The target was a Flavobacterium protein annotated as containing a putative beta-lactamase-inhibitor-like, PepSY-like domain. Its sequence, which may cover only one domain, was: MKTNFNLFTCLIAGLTFSLSANAQKTVITKTALPLKAQTFLKTHFTGQEPTYILEDKETFSKDYKVQFANNIEVEFDAKGNWEEVDGNHAEIPISIIPKNIVSYVKSNFANTIITKIDKGTWGYEVNLSNGLELEFNSKGNFIRIDK

The site lay across several strands and their adjoining loops. The starting design against it was a helical minibinder of 89 residues: SRDKLIEVFAEKTYEKFKDRPYPKRKKARKLSEELFERLLEELDVDDDKFIKFLKTEEADKKLDKFAKHIENGELDEAYKILEEMNAAA

Backbone model:
């Protein structure tokens, strides 16, 4: 689990400022997660216990990072909505991925696996094992291959 | 509709960050989304009027300034731009 505290903060002046003065990271228990996040873990990671859970506070944001023993990491926003599932080169649970995204990848990139998915109000960004990054809209329809 | 407003705002802001490397693009999109969500929670926003405004050149110029504030970590200034956009819509 990594935060954005390295020598490269965000985009610009952050190159010379490696740490956010407002960032706070604390280890929490599973029951301290928002209920929506707890339900997500129960549904998609049944029978798996996190190795640790971090609460990460910044100026306009708070998120939760959940690490599993198999190196899968899950991020949630302050309300418990999932934002990222990162397999760290392993395949992520298919049950998390919208079915039409799975179908699209299967049909168009048959020899790949999905190793990461990011979710926002804009839609989804999906990382494939061949290094491609695909963007889909919120309905799961393909938009583009990102660079 | 509210879903449509969120979709249009997300596409307009994506256009401002699309040429950034993935880590920077992801952070910028997350911050933009969180600020816009806060705007929608804190203020009365007319979805149709805001959508119509987002298609204007004035909105495009304000989003240029918004994006620069996001990239500079100036989140209070970025939020003020969103408030100005709501007032102009």
């Amino acid at each position: 689990m990594k935060t954005n505290f390295n020598l490269f903060t965000c985009l610009i002046a952050g190159l010379t400022f490696s740490l956010s003065a407002n960032a706070q990271k604390t280890v929490i228990t599973k029951t301290a997660l928002p209920l929506k996040a707890q339900t997500f873990l129960k549904t998609h990671f049944t029978g798996q216990e996190p190795t640790y859970i971090l609460e990460d506070k910044e100026t306009f944001s708070k998120d939760y990072k959940v690490q599993f023993a198999n190196n899968i990491e899950v991020e949630f926003d302050a309300k418990g909505n999932w934002e990222e599932v990162d397999g760290n080169h392993a395949e992520i649970p298919i049950s998390i991925i919208p079915k039409n995204i799975v179908s699209y990848v299967k049909s168009n990139f048959a020899n790949t696996i999905i190793t990461k998915i990011d979710k926002g109000t804009w839609g989804y960004e999906v990382n494939l094992s061949n290094g491609l990054e695909l963007e889909f809209n919120s309905k799961g329809n393909f938009i583009r291959i990102d660079k | 509709s509210r879903d449509k407003l969120i979709e249009v705002f997300a596409e307009k802001t994506y256009e401002k960050f699309k040429d950034r490397p993935y880590p920077k693009r992801k952070k910028a999109r997350k911050l933009s989304e969180e600020l816009f969500e806060r705007l929608l929670e804190e203020l009365d926003v007319d979805d149709d009027k805001f959508i119509k405004f987002l298609k204007t050149e004035e909105a495009d110029k304000k989003l240029d300034k918004f994006a620069k504030h996001i990239e500079n970590g100036e989140l209070d200034e970025a939020y003020k731009i969103l408030e100005e956009m709501n007032a102009a819509a």

The target's strands presented a largely acidic surface, including Asp63, Glu83, Asp118, Glu125, Glu133 and Glu135, along with the basic Lys116 and Arg144. Its loops contributed Phe60, Thr121, Trp122 and Asp146. The binder met this surface mainly through helix 2, supported by helices 1 and 5. All structures and binding outcomes were computed, and none was tested experimentally.

Trial 1 applied A10Y+E34K+L35I to the starting design, the initial baseline. Binder Ala10 and Leu35 rested on target Trp122 and Phe60, respectively, while Glu34 touched target Ser61 near the like-charged Glu83. The variant's predicted binding was stronger, and it became the baseline. Tyr10 and Ile35 kept the same aromatic partners, and Lys34 formed a salt bridge with target Glu83. Turning repulsion into attraction plausibly helped, although its effect was not isolated.

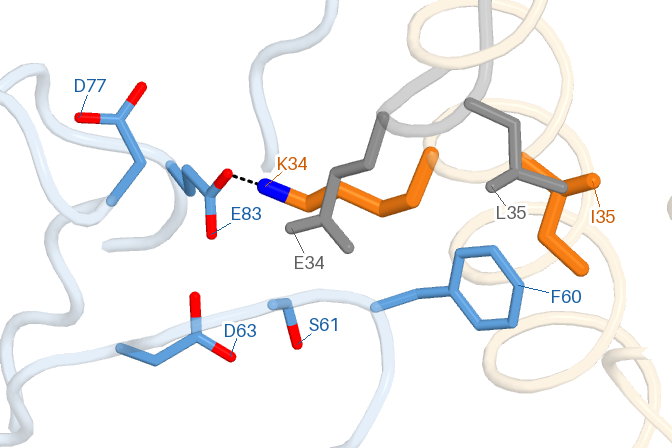
E34K+L35I beside target Phe60, Ser61, Asp63 and Glu83, with old side chains in gray, new ones in orange and target residues in blue. Only one of the repeated predictions is pictured each time, with dashes for its possible hydrogen bonds; the text goes by what most predictions agree on, which may be fewer bonds.

Trial 2 introduced I6F in helix 1, where Ile6 only grazed target Thr121. The mutant was predicted to bind about as well as the baseline and was not kept. Phe6 did pack against Thr121, but the added contact apparently contributed little.

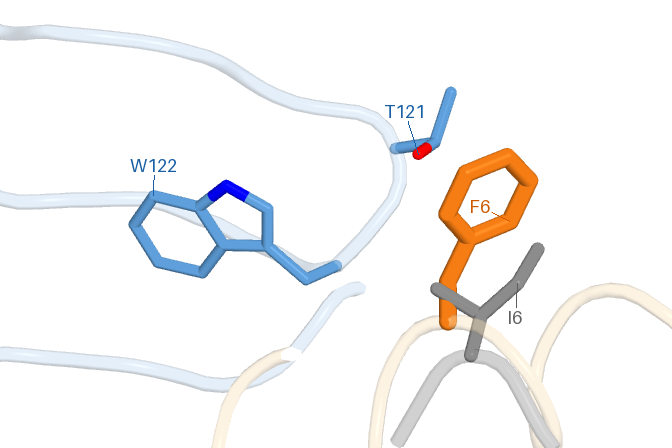
I6F beside target Thr121 and Trp122.

Trial 3 changed the same lightly engaged isoleucine with I6L. The modelled interaction persisted essentially unaltered, and the baseline stood. Leu6 made no lasting target contact, suggesting that the shape of a hydrophobic residue here mattered little.

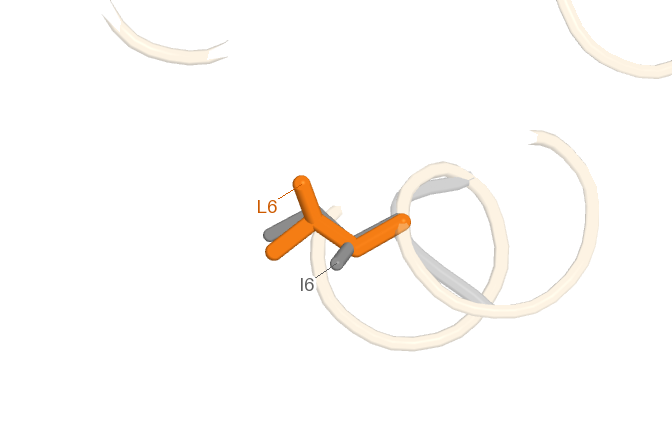
I6L, with the old binder superposed on the new pose.

Trial 4 combined I6K+L75T+A88S. Binder Ile6 grazed target Thr121, Leu75 in helix 5 lay against target Phe60, and Ala88 had no regular partner. In silico, affinity fell, and the mutations were discarded. The binder could not be placed reliably. Making two hydrophobic positions polar may have been costly, but no single mutation could be blamed.

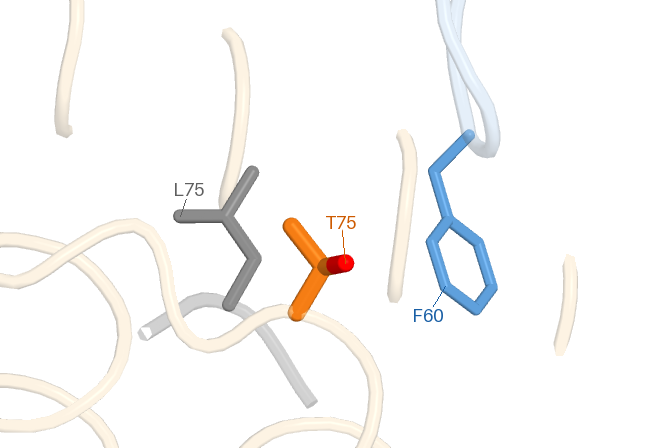
L75T beside target Phe60.

Trial 5 altered the leucine next to target Phe60 on its own, with L75I. Predicted binding was on par with that of the baseline, which was retained. Ile75 still packed against Phe60, and binder Glu33 gained contact with target Gly120. Either aliphatic side chain seemed to suit the ring.

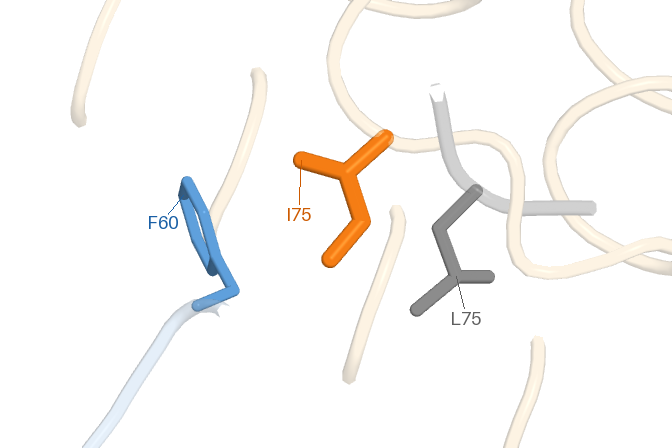
L75I beside target Phe60.

In trial 6, E11H replaced the helix 1 glutamate that paired with target Arg144. The mutant was predicted to bind worse and was dropped. His11 found no stable partner, while binder Tyr22 lost its hydrogen bond to target Lys116 and binder Lys26 its bridge to target Asp118. A mostly neutral histidine probably could not replace a carboxylate opposite arginine.

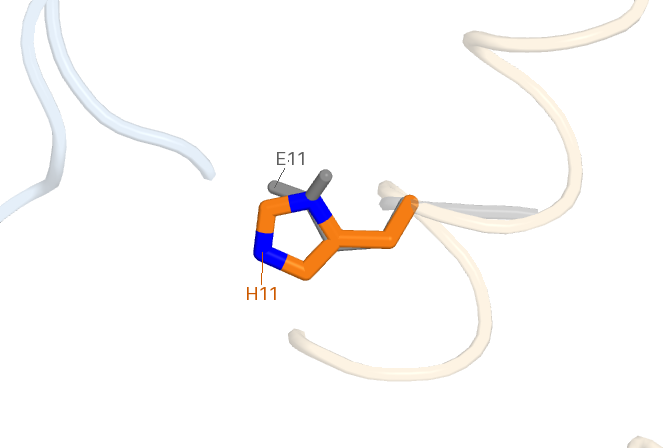
E11H, with the old binder superposed on the new pose.

Trial 7 tested R29D+K30R+L75F. Binder Arg29 bridged to target Glu135 near Arg144, Lys30 bridged to target Glu75 and Glu83, and Leu75 touched target Phe60. Once the mutations were introduced, the modelled interaction weakened greatly, and they were rejected. No dependable pose emerged. Placing aspartate opposite target Glu135 was a plausible cause, though confounded by the other changes.

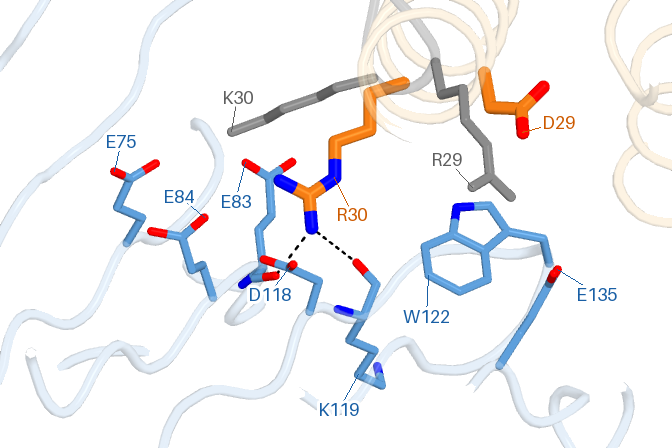
R29D+K30R among target Glu75, Glu83, Asp118, Trp122 and Glu135.

In trial 8, Y10N replaced the tyrosine resting on target Trp122. The calculation indicated lower affinity, so Tyr10 stayed. The variant's placement was uncertain. A short polar amide presumably suited the indole surface less well than an aromatic ring did.

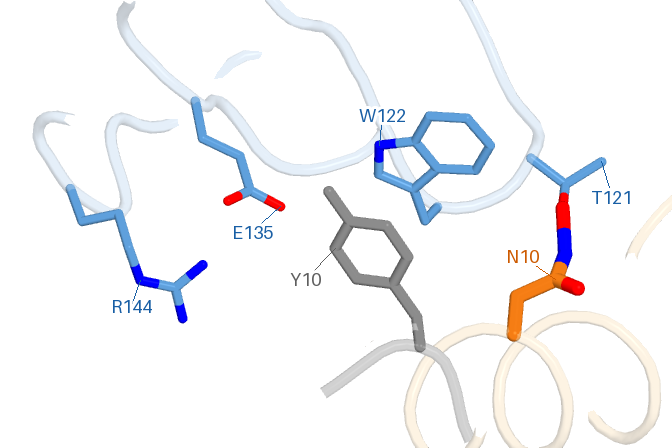
Y10N near target Thr121, Trp122, Glu135 and Arg144.

Trial 9 made Y79A in helix 5, where the tyrosine only brushed target Phe60. This variant's predicted binding was far weaker than the baseline's, and it was set aside. It had no well-defined pose, and so slight a contact did not explain the loss. The ring may have supported the binder's own helical packing.

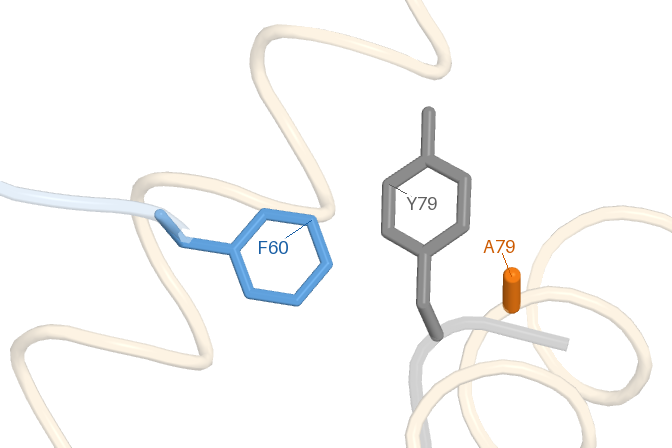
Y79A beside target Phe60.

Trial 10 introduced Y14N+K26G. Binder Tyr14 lay against target Arg144 and hydrogen-bonded to Asp146, while binder Lys26 bridged to target Glu84 and Asp118 near Lys116. The pair worsened predicted binding and was not kept. No reliable complex was obtained. Loss of the ring, loss of the charge and a flexible glycine in helix 2 could each have contributed.

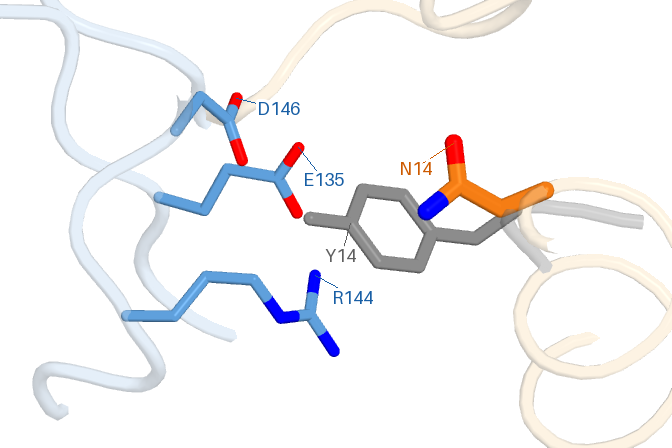
Y14N, laid onto the earlier design's pose, near target Glu135, Arg144 and Asp146.

In trial 11, K30P+L75N replaced the lysine paired with target Glu75 and Glu83 and the leucine on target Phe60. With these in place, the modelled interaction weakened sharply, and the baseline stood. The new contacts could not be assigned with confidence. Proline may have distorted helix 2, and asparagine was probably a poor partner for the phenyl ring.

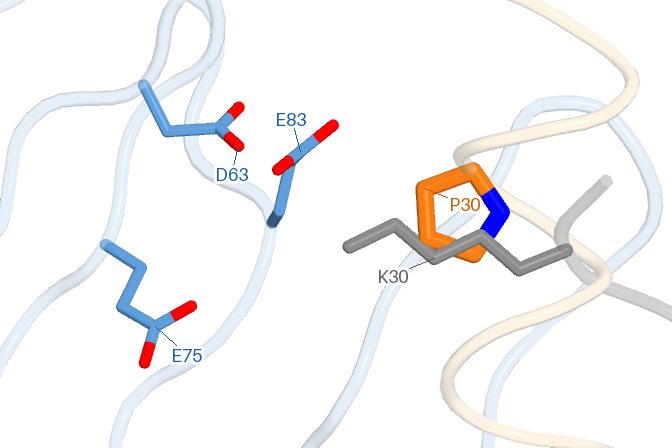
K30P near target Asp63, Glu75 and Glu83.

Trial 12 tested E33M in helix 2, where Glu33 hydrogen-bonded to the backbone of target Thr121. In silico, affinity rose greatly, and the variant became the baseline. Met33 packed against target Trp122, and the pose shifted. Binder Ile6 also reached Trp122, while binder Tyr10 and Arg25 gained hydrogen bonds to target Glu125 and the Asp146 backbone, respectively. Some polar contacts with target Glu84, Lys116 and Glu133 were lost. A flexible nonpolar side chain probably suited the indole better than a carboxylate, although the resettling of the binder may also have mattered.

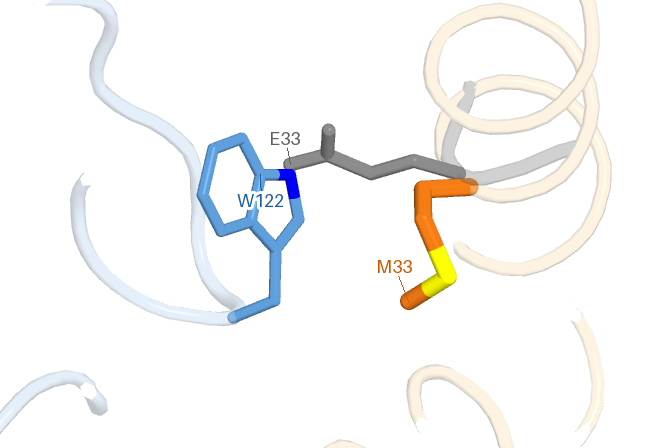
E33M beside target Trp122, with the old binder superposed on the new pose.

Trial 13 introduced P21S+K62F, in a binder loop and helix 4, respectively. Neither original residue had a steady target partner. The variant's predicted binding was stronger, and both mutations entered the baseline. Neither new residue engaged the target, but binder Glu41 gained a salt bridge to target Lys79, and binder Lys26 no longer sat near target Lys116. The effect was presumably indirect, and the contacts did not identify its source.

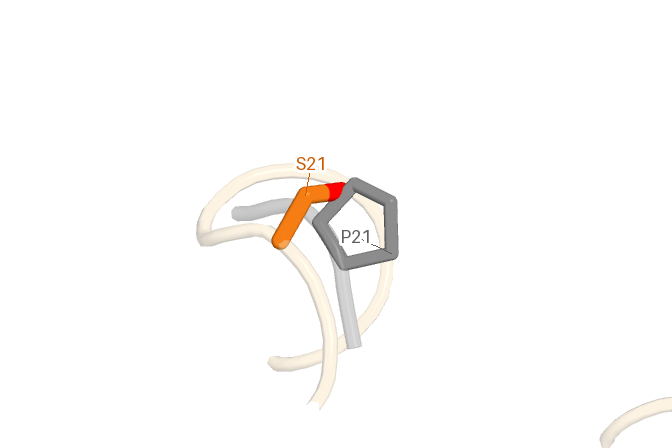
P21S in the binder.

Trial 14 combined R29L+I35R. Binder Arg29 now bridged to target Glu125 and Glu135, and Ile35 lay against target Phe60. The mutant was predicted to bind worse and was discarded. Neither replacement held a target contact. Binder Leu75 also left Phe60, and Lys34 lost a bridge to target Asp63. Each change seemed mismatched, with a hydrocarbon offered to acids and a charge to a hydrophobic patch.

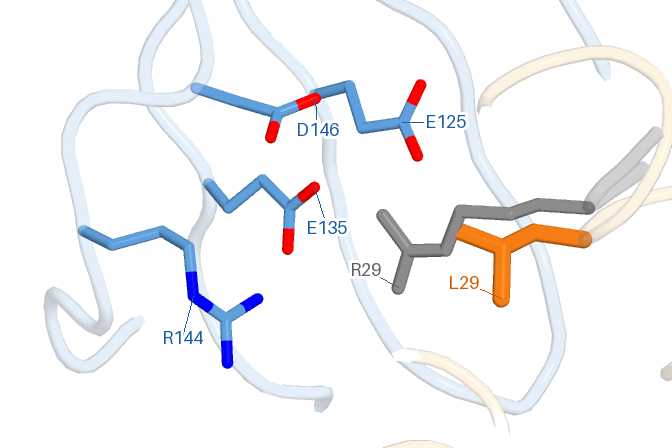
R29L near target Glu125, Glu135, Arg144 and Asp146.

Trial 15 tested Y14N+K34G. Binder Tyr14 rested on target Arg144, while Lys34 touched target Ser61 and bridged to Asp63 and Glu83. Once both were replaced, the modelled interaction weakened greatly, and the variant was rejected. The pose shifted, leaving Asn14 just brushing target Glu135 and Gly34 target Phe60. Binder Tyr22 moved from target Glu133 and Lys147 to Glu84, Lys116 and Asp118. The original residues may have held the binder in register, but their roles were not separated.

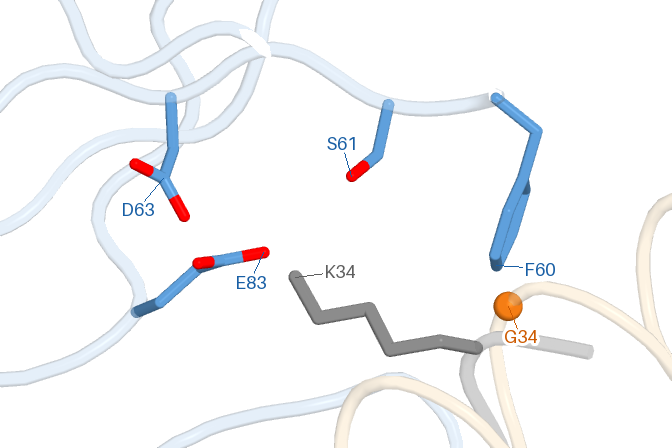
K34G near target Phe60, Ser61, Asp63 and Glu83.

In trial 16, R29Q changed only the arginine bridging target Glu125 and Glu135. The calculation indicated much lower affinity, so Arg29 was retained. Gln29 had no lasting partner, and binder Lys26 lost its bridges to target Glu125 and Glu133. New polar contacts from binder Tyr10, Tyr22 and Arg25 did not compensate. Glutamine probably lacked both the reach and the charge for this acidic pair.

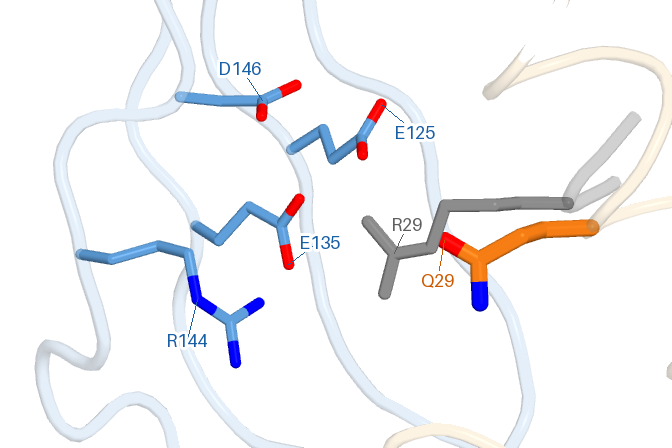
R29Q near target Glu125, Glu135, Arg144 and Asp146.

Trial 17 applied Y22R+R29E+L75F. Binder Tyr22 hydrogen-bonded to target Glu133 and lay against it and Lys147, Arg29 held the acidic pair, and Leu75 touched target Phe60. Predicted binding was far weaker than that of the baseline, which stood. In a shifted pose, Arg22 bridged to Glu133 and Phe75 still met Phe60, but Glu29 was disengaged. Given the R29Q result, losing the arginine was the likeliest cause.

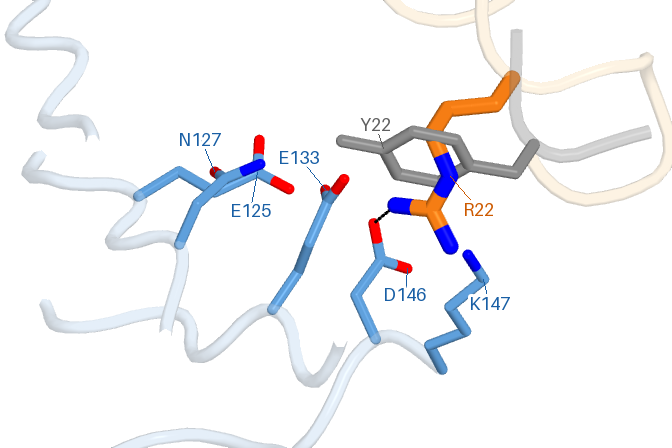
Y22R near target Glu125, Asn127, Glu133, Asp146 and Lys147.

In trial 18, R29K exchanged the arginine at target Glu125 and Glu135 for another cation. The mutant was predicted to bind far worse and was dropped. Lys29 formed no stable target contact, although binder Tyr10 and Tyr14 gained hydrogen bonds to target Glu135 and Asp146, respectively. Charge alone therefore seemed insufficient. Arginine's greater reach and broad guanidinium group probably let it span both carboxylates.

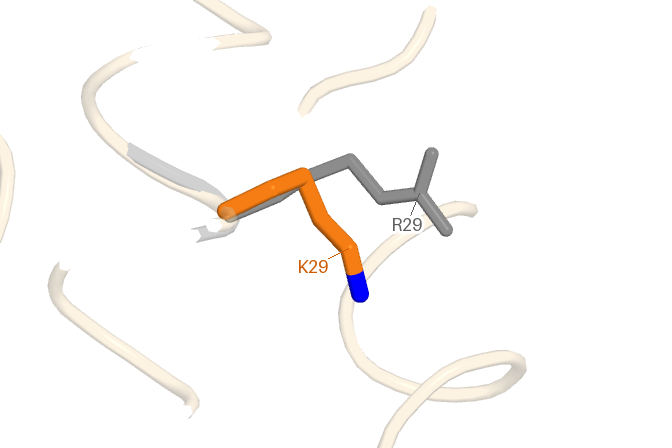
R29K, with the old binder superposed on the new pose.

Trial 19 combined E11D+R25Y+K26A. Binder Glu11 paired with target Arg144 near Glu135, Arg25 with target Asp146, and Lys26 with target Asp118, Glu125 and Glu133. With these mutations, the modelled interaction weakened, and they were not kept. Asp11 preserved its bridge and Tyr25 packed against target Asp146 and Lys147, but Ala26 scarcely reached the acids and binder Tyr22 lost its contacts. Removing two cations from this acidic region was a plausible explanation.

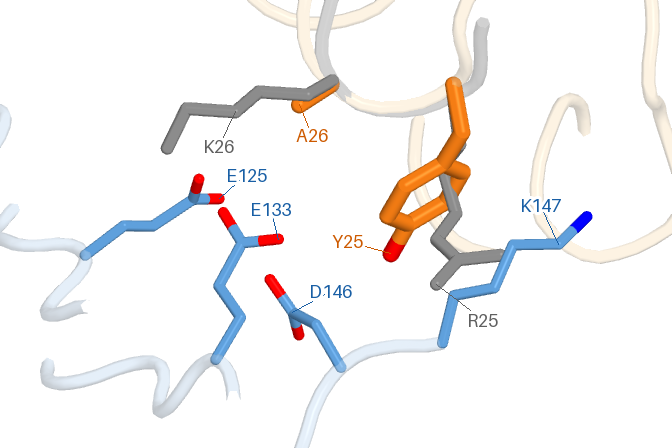
R25Y+K26A near target Glu125, Glu133, Asp146 and Lys147, with the old binder superposed on the new pose.

The best design overall came from trial 13 and carried A10Y+P21S+E33M+E34K+L35I+K62F. Its interface was modelled with confidence, and it was predicted to bind far better than the starting design. Its sequence was: SRDKLIEVFYEKTYEKFKDRSYPKRKKARKLSMKIFERLLEELDVDDDKFIKFLKTEEADKFLDKFAKHIENGELDEAYKILEEMNAAA

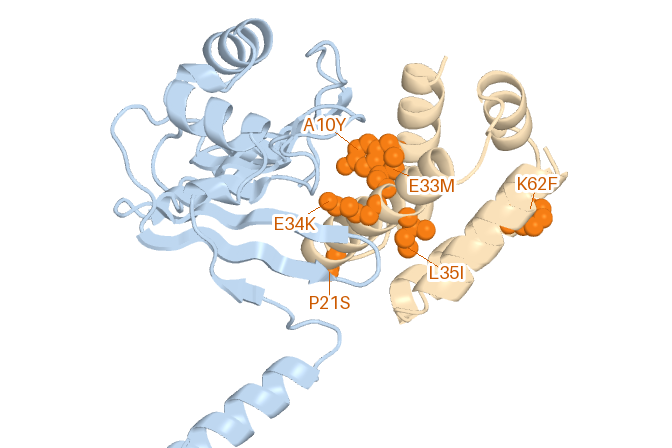
The final complex, with the target in pale blue, the binder in pale orange and side chains that differ from the start as orange spheres.

Taken together, the predictions favored a cationic helix 2 over the target's acidic strands. The clearest preference was for arginine at binder position 29, facing target Glu125 and Glu135, where neither glutamine nor lysine sufficed. Combined mutations also supported binder Lys34 against target Asp63 and Glu83, and binder Lys26 against target Asp118, Glu125 and Glu133. Target Arg144 was best met by an acid at binder position 11, with Tyr14 alongside.

At the target's aromatic loops, the predictions favored nonpolar or aromatic partners: binder Met33 and Tyr10 for Trp122, and aliphatic residues at binder positions 35 and 75, with Tyr79, for Phe60. Binder position 6 tolerated several hydrophobic shapes. The predictions disfavored replacing Arg29, neutralizing Glu11 and shortening Tyr10 or Tyr79. On the less direct evidence of combined mutations, they also disfavored polar residues at positions 35 and 75, and glycine or proline within helix 2.